# Editing an antibody Fv against an MpsC domain protein

The target is a Na+-translocating membrane potential-generating system MpsC domain-containing protein, possibly just one domain of it. The site is formed mostly by helices and adjoining loops, and mixes hydrophobic side chains with polar and charged ones.

Target sequence: MTKGQVEAQISEAISKFEFEHMGRGPERIRTIIFQDMIVIRIKGFLSVSEKSLSQTKEGVELVKRMRTALFENARDLLEETIKSVIDVDIISTYSDVSTRTGEKIIAIVADRDIEKTII

Starting Fv: VH: EVQLVESGGGLVQPGGSLRLSCAASGYTLSEYVTHWVRQAPGKGLEWVGYNYPKIGSINYNEKFKGRFTISSDKSKNTAYLQMNSLRAEDTAVYYCSRHDGETDGLYWGQGTLVTVSS VL: DIQMTQSPSSLSASVGDRVTITCRASQAILIDLAWYQQKPGKAPKLLIYSGSSLHTGVPSRFSGSGSGTDFTLTISSLQPEDFATYYCQEQLSTVLTFGQGTKVEIK

Computed backbone of the complex, before any changes:
């Protein structure tokens, strides 16, 4: 598979993961593999309620705390989802939501250069 | 502009089968989640399942697994609920619905009545 | 796996009365809650979304409040056209979970 085909497969797998386990299907998802990293950018992630809450400092805090807790509870399944597409071990994962744009970013660090493992 | 129209309801004998249709207009059905919800006479709303064709996700209320199948036809912009091995307790009005991105609420069809009776 | 518990299951009230309906989620859902009105023979109609936001065209006598697990729908002055069944629905998950409904009867 090409790098672009692997990136597309990760995007498809993450779209399904996000809908089924995080409660929201993204409007648009983009995946970039760079060396040992996978960066996933998810547009249209936050709900109407979460955008409404984000109009205040207190609301932003609640949204970020909830989304962090949901991510931490689903971290292992997210890593399994990535490993179903690429044969690497995962060192670390990171996630945050932008309450200004309603986007989510996920960063994943693998144990090796992913680009060199792709056939 | 968004409209959903259910059809295919009617009277059917126990053990029989029926296919309901949900014709969508004003949007591309395959780009959105379509839910099926039913309501028995005098009872509350009961979720049956969804289909999200864009990402290939289908899920059912455990109560209906094995008897009900949700599908869609992209060329007809139509969702389907195939109901098999029907029982008297399946008598209900069946609705299809779609998520509204402005409210996170639902667009509803008018419903179609299924009566399962001898 | 969110459960929605509505109270009461039914009530009778007079025109002009203040009516309060409650809904409790089995886990925190922030403000991800909608209220629907359903009249006999009709599909449900959205009244309130995101806990307290009034849907377009809904009379101002309807209001929603609450966050986390406990939510309330209030009708400040009941009108004859408010005879209906009211449902809460959590807006957090992809599975649709409704409360069991509250039937409001007007004497």
């Amino acid at each position: 598979m090409t790098k672009g085909q692997v990136e597309a497969q990760i995007s498809e797998a993450i779209s399904k993961f996000e809908f089924e386990h995080m409660g929201r299907g993204p409007e648009r998802i983009r995946t970039i593999i760079f060396q040992d990293m996978i960066v996933i950018r998810i547009k249209g992630f936050l709900s109407v309620s979460e955008k409404s809450l984000s109009q205040t400092k207190e609301g932003v805090e609640l949204v970020k705390r909830m989304r962090t807790a949901l991510f931490e509870n689903a971290r292992d399944l997210l890593e399994e989802t990535i490993k179903s597409v690429i044969d690497v071990d995962i060192i670390s994962t990171y996630s945050d939501v932008s309450t200004r744009t309603g986007e989510k970013i996920i960063a994943i660090v693998a144990d090796r250069d992913i680009e060199k493992t792709i056939i | 502009e968004v409209q959903l129209v259910e059809s295919g309801g009617g009277l059917v004998q126990p053990g029989g089968s029926l296919r309901l249709s949900c014709a969508a207009s004003g949007y591309t059905l395959s780009e959105y989640v379509t839910h099926w919800v039913r309501q028995a006479p005098g009872k509350g709303l009961e979720w049956v399942g969804y289909n999200y064709p864009k990402i290939g996700s289908i899920n059912y209320n455990e109560k209906f697994k094995g008897r009900f199948t949700i599908s869609s036809d992209k060329s007809k912009n139509t969702a389907y609920l195939q109901m098999n091995s029907l029982r008297a307790e399946d008598t209900a009005v069946y609705y299809c619905s779609r998520h509204d991105g402005e409210t996170d609420g639902l667009y509803w069809g008018q419903g179609t009545l299924v009566t399962v009776s001898s | 796996d969110i459960q929605m518990t509505q109270s009461p299951s039914s009530l009778s009230a007079s025109v002009g009365d203040r009516v309060t309906i409650t809904c409790r989620a089995s886990q925190a859902i922030l403000i991800d809650l909608a209220w629907y009105q359903q009249k006999p023979g009709k599909a449900p109609k959205l009244l309130i979304y995101s806990g307290s936001s009034l849907h377009t065209g809904v009379p101002s006598r309807f209001s929603g409040s609450g966050s986390g697990t406990d939510f309330t729908l209030t009708i400040s002055s009941l009108q004859p056209e408010d005879f209906a069944t009211y449902y809460c629905q959590e807006q957090l998950s992809t599975v649709l979970t409704f409360g069991q409904g509250t039937k409001v009867e007007i004497k």

Every structure and binding outcome here comes from prediction, and none has been measured. HC and LC mark the binder's heavy and light chains, each numbered sequentially.

At the start, HC V33, Y50, Y52, I55 and S57 gather around target F19 with LC T94. HC S57 hydrogen-bonds to target E20, and HC D104 forms a salt bridge with target R24. LC loops cover target S49, L53 and M66. This design is the current lead until a step improves on it.

## Step 1: HC Y50V + HC T103Y + LC T94S

This combination is predicted to be very harmful, and no reliable complex emerges. HC Y50 loses the ring that lay against target F19, LC T94 loses a methyl near F19 and G23, and HC T103, which only grazed target V48, becomes bulky. Lost packing and crowding are both plausible.

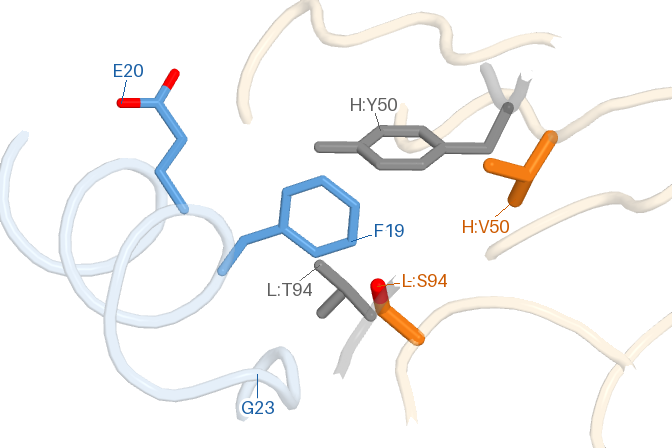
LC T94S and HC Y50V near target F19, E20 and G23, with old side chains gray, new ones orange and target residues blue. These views use one predicted model apiece and draw its polar contacts as dashes; the text counts only contacts that most of the models share.

## Step 2: HC I55V + LC L92F

The pair is predicted to be helpful and becomes the current lead. The shorter HC V55 keeps target S15 and F19 and adds K16. LC F92 meets target M66 as leucine did, and an aromatic face may suit that flexible, sulfur-containing side chain. Either edit could supply the gain.

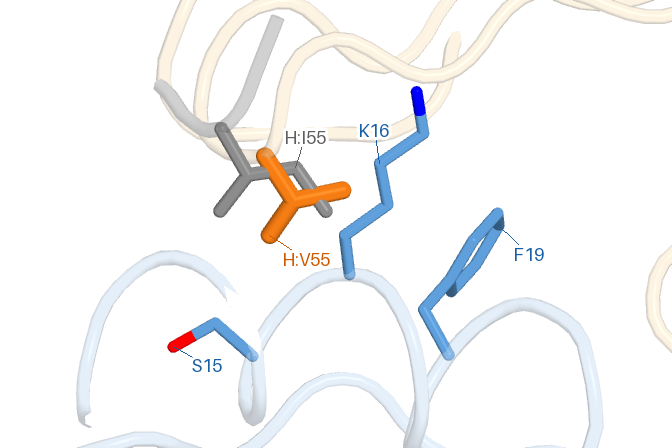
HC I55V beside target S15, K16 and F19.

## Step 3: LC T94S

Alone, this edit is predicted to be harmless, with no real gain, so the current lead stays. Serine keeps target F19 but gives up G23, suggesting that threonine's methyl is dispensable and that the other edits caused the trouble in step 1.

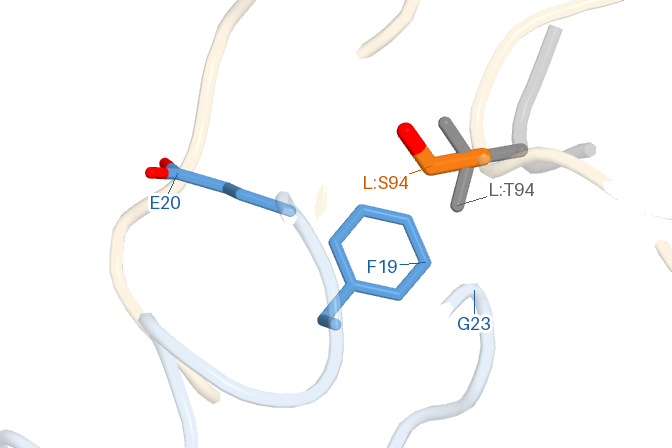
LC T94S beside target F19, E20 and G23.

## Step 4: HC V33W + HC Y50F + HC Y52F

These edits are predicted to be severely harmful, leaving the binding mode unresolved. All three positions touched target F19. Tryptophan may overfill the space valine occupied, or the tyrosine hydroxyls may matter in ways the contacts don't show.

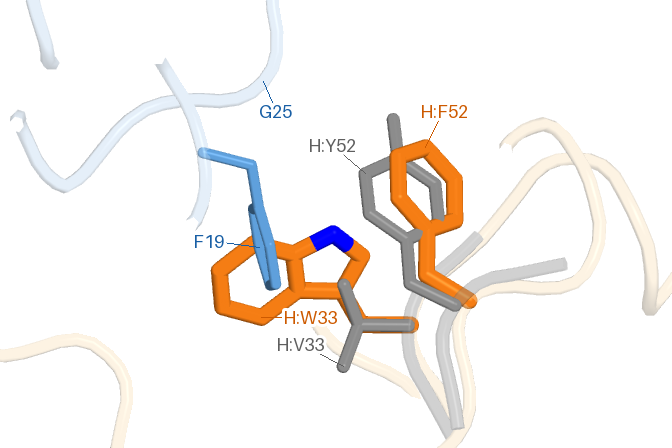
HC V33W and HC Y52F, overlaid on the earlier pose, near target F19 and G25.

## Step 5: HC Y52T + LC L30G + LC D32T

The set is predicted to be very harmful, and the Fv finds no convincing placement. It removes HC Y52's ring from target F19, LC L30's side chain from target L53 and M66, and the LC D32 carboxylate that hydrogen-bonded to target S49. Stripping two hydrophobic patches at once probably costs too much.

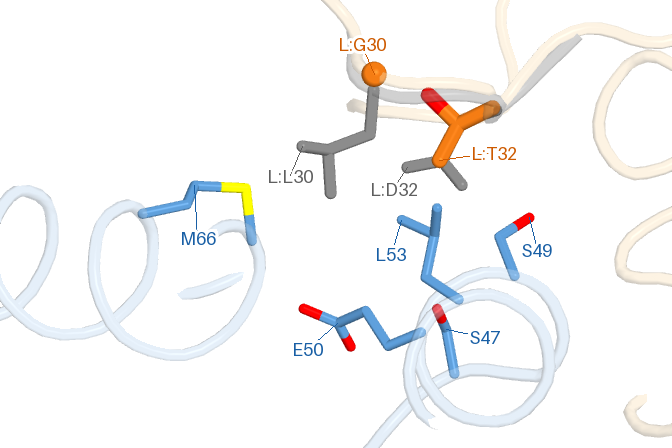
LC L30G and LC D32T, overlaid on the earlier pose, near target S49, L53 and M66.

## Step 6: LC V95L

Leucine here is predicted to be harmless but no improvement, and is not kept. Neither side chain makes lasting contact with the target, which fits the indifference to a slightly larger hydrophobic group.

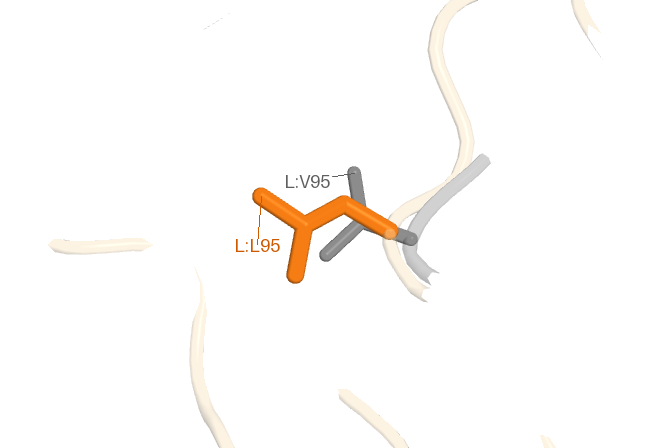
LC V95L, with no target residue close enough to draw.

## Step 7: HC Y52W + HC G101S + HC T103I

Together these are predicted to be strongly harmful, with no trustworthy pose. HC Y52 rested against target F19, while HC G101 and T103 only brushed target V48. The larger ring may not fit, or replacing glycine may restrict the shape of CDR-H3.

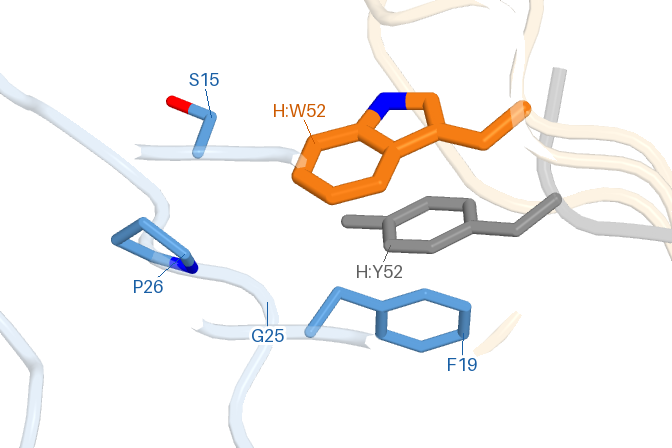
HC Y52W near target S15, F19, G25 and P26.

## Step 8: HC Y50D + LC I31L

The two edits are predicted to be very harmful, and the docking becomes uncertain. Aspartate puts a charge where HC Y50 met target F19, a poor chemical match. Leucine also changes the branching of LC I31, which lay against target S49 and L53, so the blame may be shared.

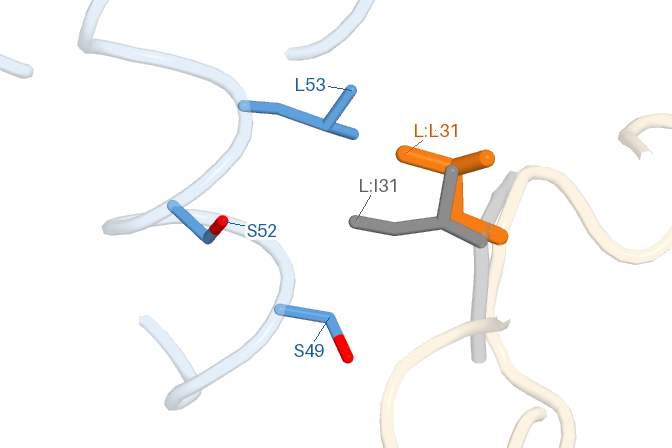
LC I31L, overlaid on the earlier pose, near target S49, S52 and L53.

## Step 9: HC S57A + LC V95T

Small as they are, these edits are predicted to be very harmful. HC A57 still touches target F19 but loses both the hydrogen bond and the packing with E20. LC position 95 stays off the target. The missing hydroxyl is the visible suspect, though LC T95 could disturb its own loop.

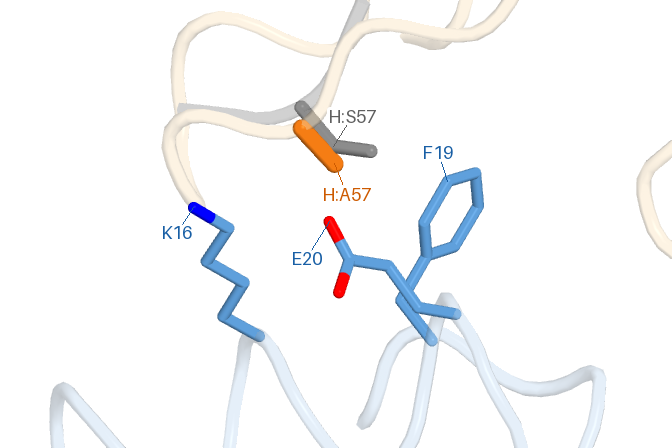
HC S57A beside target K16, F19 and E20.

## Step 10: HC S57K + LC F92V

This pair is predicted to be severely harmful, yielding no dependable complex. Lysine could in principle pair with target E20, but may be too long for the spot where serine bonded to it. LC V92 also offers target M66 less surface than phenylalanine did.

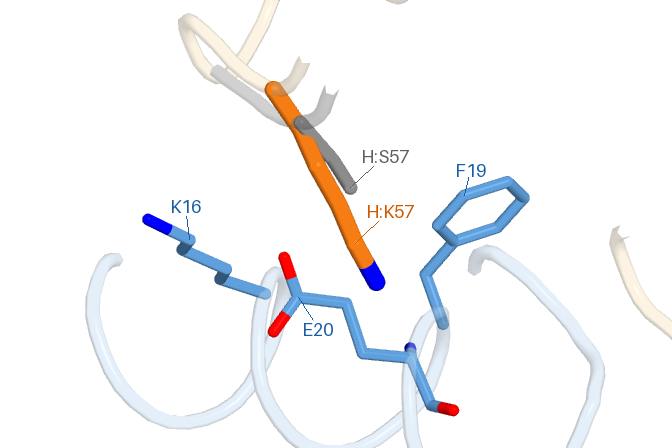
HC S57K, overlaid on the earlier pose, near target K16, F19 and E20.

## Step 11: HC V33L + HC D104Y

The result is predicted to be harmful. HC L33 keeps target F19. HC Y104 leans on target R24 but loses aspartate's salt bridge and its contacts with V48, including a backbone hydrogen bond. The LC Q91 backbone gains a hydrogen bond to R24, while LC Y49 and S50 lose packing with target V48 and S49. The new contacts apparently fail to compensate.

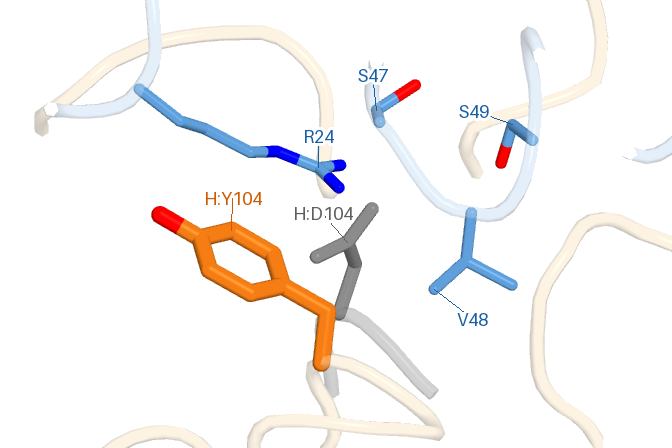
HC D104Y near target R24, V48 and S49.

## Step 12: HC H99K

This single edit is predicted to be very helpful and joins the current lead. Neither histidine nor lysine has a steady target contact, although HC K54 gains a hydrogen bond to the backbone of target E27. The contacts hardly explain so large a gain, and an indirect effect on loop shape is one possibility.

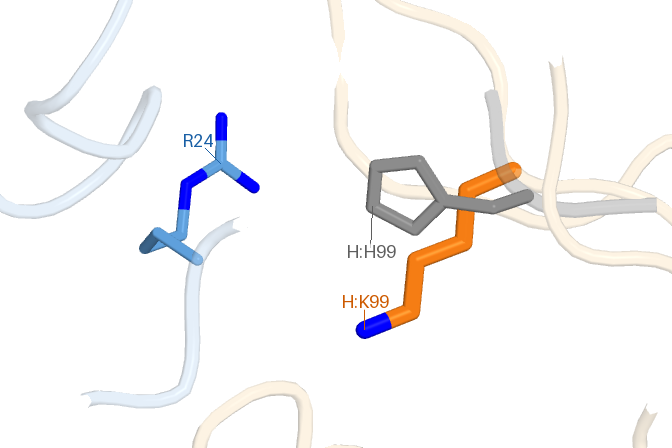
HC H99K with target R24.

## Step 13: HC D104W + LC L30I + LC I31H

This trio is predicted to be very harmful, and no pose can be trusted. In the current lead, HC D104 touches target V48 without the R24 salt bridge, LC L30 meets target L53 and L62, and LC I31 meets S49 and L53. Tryptophan's bulk, altered branching or a polar histidine beside L53 could each spoil the fit.

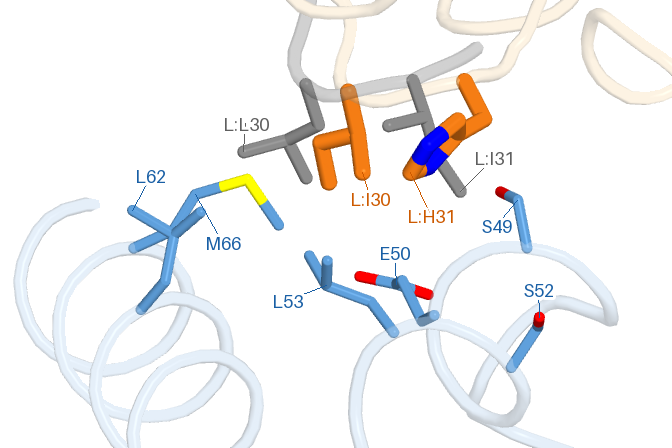
LC L30I and LC I31H near target S49, L53, L62 and M66.

## Step 14: LC D32S + LC G51A + LC T94S

These edits are predicted to be helpful, and all three enter the current lead. LC S32 gives up the hydrogen bond to target S49, LC A51 stays off the target, and LC S94 keeps F19 but drops G23. Elsewhere, the HC D104 salt bridge to target R24 returns, LC L30 reaches V63 and LC F92 reaches L70, while the HC G56 backbone loses a hydrogen bond to K16. Since T94S was neutral earlier, the other two may be helping the LC settle.

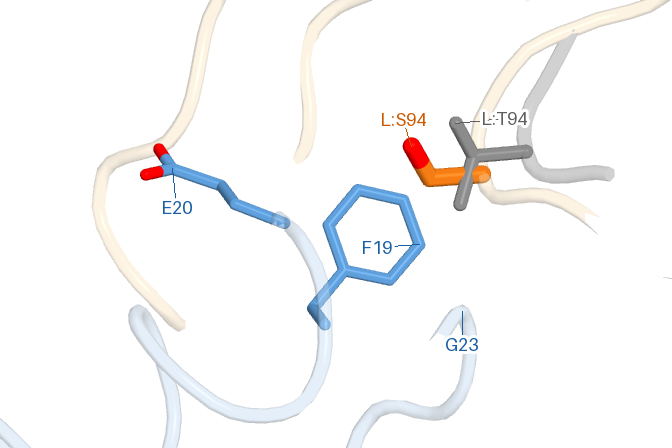
LC T94S near target F19, E20 and G23.

## Step 15: HC D104I + LC F92Y + LC S94A

The combination is predicted to be strongly harmful. HC I104 cannot form the salt bridge and only skims target R24. LC Y92 keeps target M66 but loses L70, and LC A94 retains F19. LC L30, Y49 and S50 also lose packing with target V63, V48 and S49, suggesting a broadly loosened interface.

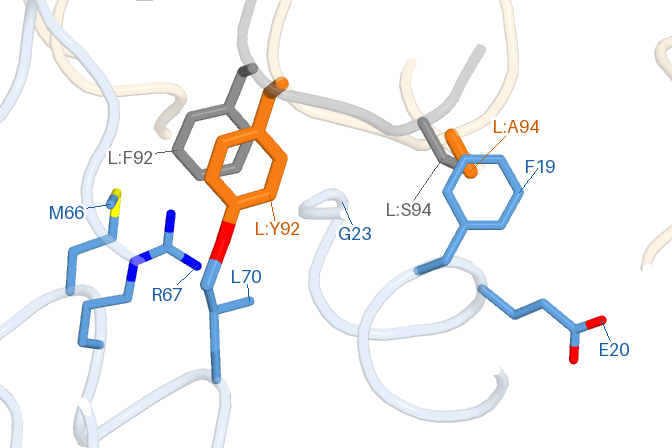
LC F92Y and LC S94A near target F19, G23, M66 and L70.

## Step 16: HC S57A + LC I31S

Making both edits is predicted to be harmful. HC A57 touches target F19 and E20 but cannot make serine's hydrogen bond. LC S31 hardly reaches target S49 and L53, which isoleucine covered. Both losses probably contribute.

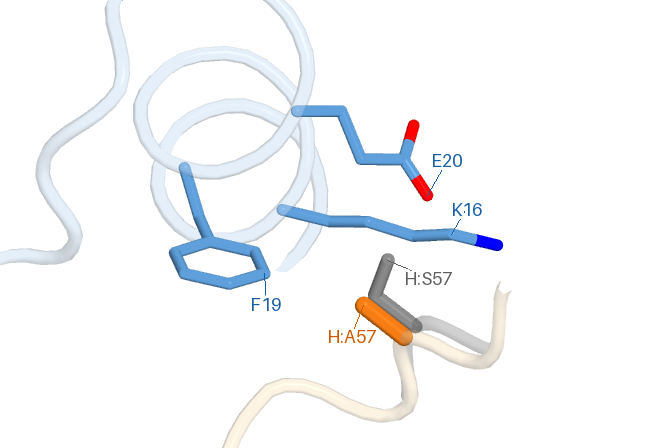
HC S57A near target K16, F19 and E20.

## Step 17: HC Y50F + HC D104G

These substitutions are predicted to be very harmful. HC F50 preserves the contact with target F19, whereas HC G104 loses the R24 salt bridge and most contact with V48. LC Y49 also leaves V48, though HC G56 regains its backbone bond to target K16. Losing aspartate looks the likelier cause, but neither edit is isolated.

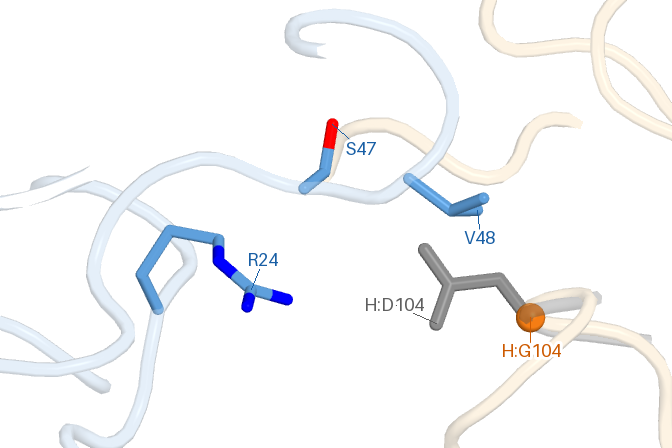
HC D104G near target R24, S47 and V48.

## What this target wants from a binder

The best design comes from step 14, carries HC I55V + HC H99K + LC D32S + LC G51A + LC L92F + LC T94S, and is predicted to bind far better than the start.

Final Fv: VH: EVQLVESGGGLVQPGGSLRLSCAASGYTLSEYVTHWVRQAPGKGLEWVGYNYPKVGSINYNEKFKGRFTISSDKSKNTAYLQMNSLRAEDTAVYYCSRKDGETDGLYWGQGTLVTVSS VL: DIQMTQSPSSLSASVGDRVTITCRASQAILISLAWYQQKPGKAPKLLIYSASSLHTGVPSRFSGSGSGTDFTLTISSLQPEDFATYYCQEQFSSVLTFGQGTKVEIK

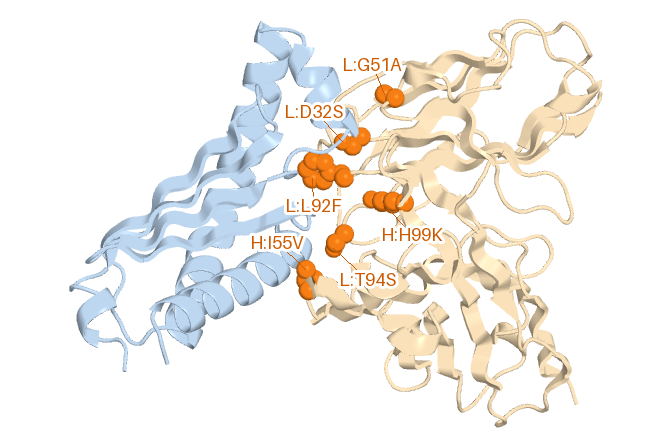
The final complex, target pale blue and binder pale orange, with side chains that differ from the start as orange spheres.

The predictions favor surrounding target F19 with compact HC V33, aromatic HC Y50 and Y52, and a small LC residue at 94, with HC V55 beside target S15 and K16. They also favor hydrophobic LC L30, I31 and F92 across target L53, L62, V63, M66 and L70, with LC Y49 against V48.

The preferred polar partners are HC S57 for target E20, HC D104 for R24 and LC S50 for S49. The LC D32 hydrogen bond appears expendable. Keep HC K99, the only edit with a predicted gain on its own, despite its lack of steady contact.

Avoid removing the HC S57 hydroxyl or HC D104 charge, replacing the HC tyrosines around F19, or shrinking the LC hydrophobic side chains. Every such variant is predicted to be harmful, though always alongside other edits, so the individual costs remain inferences.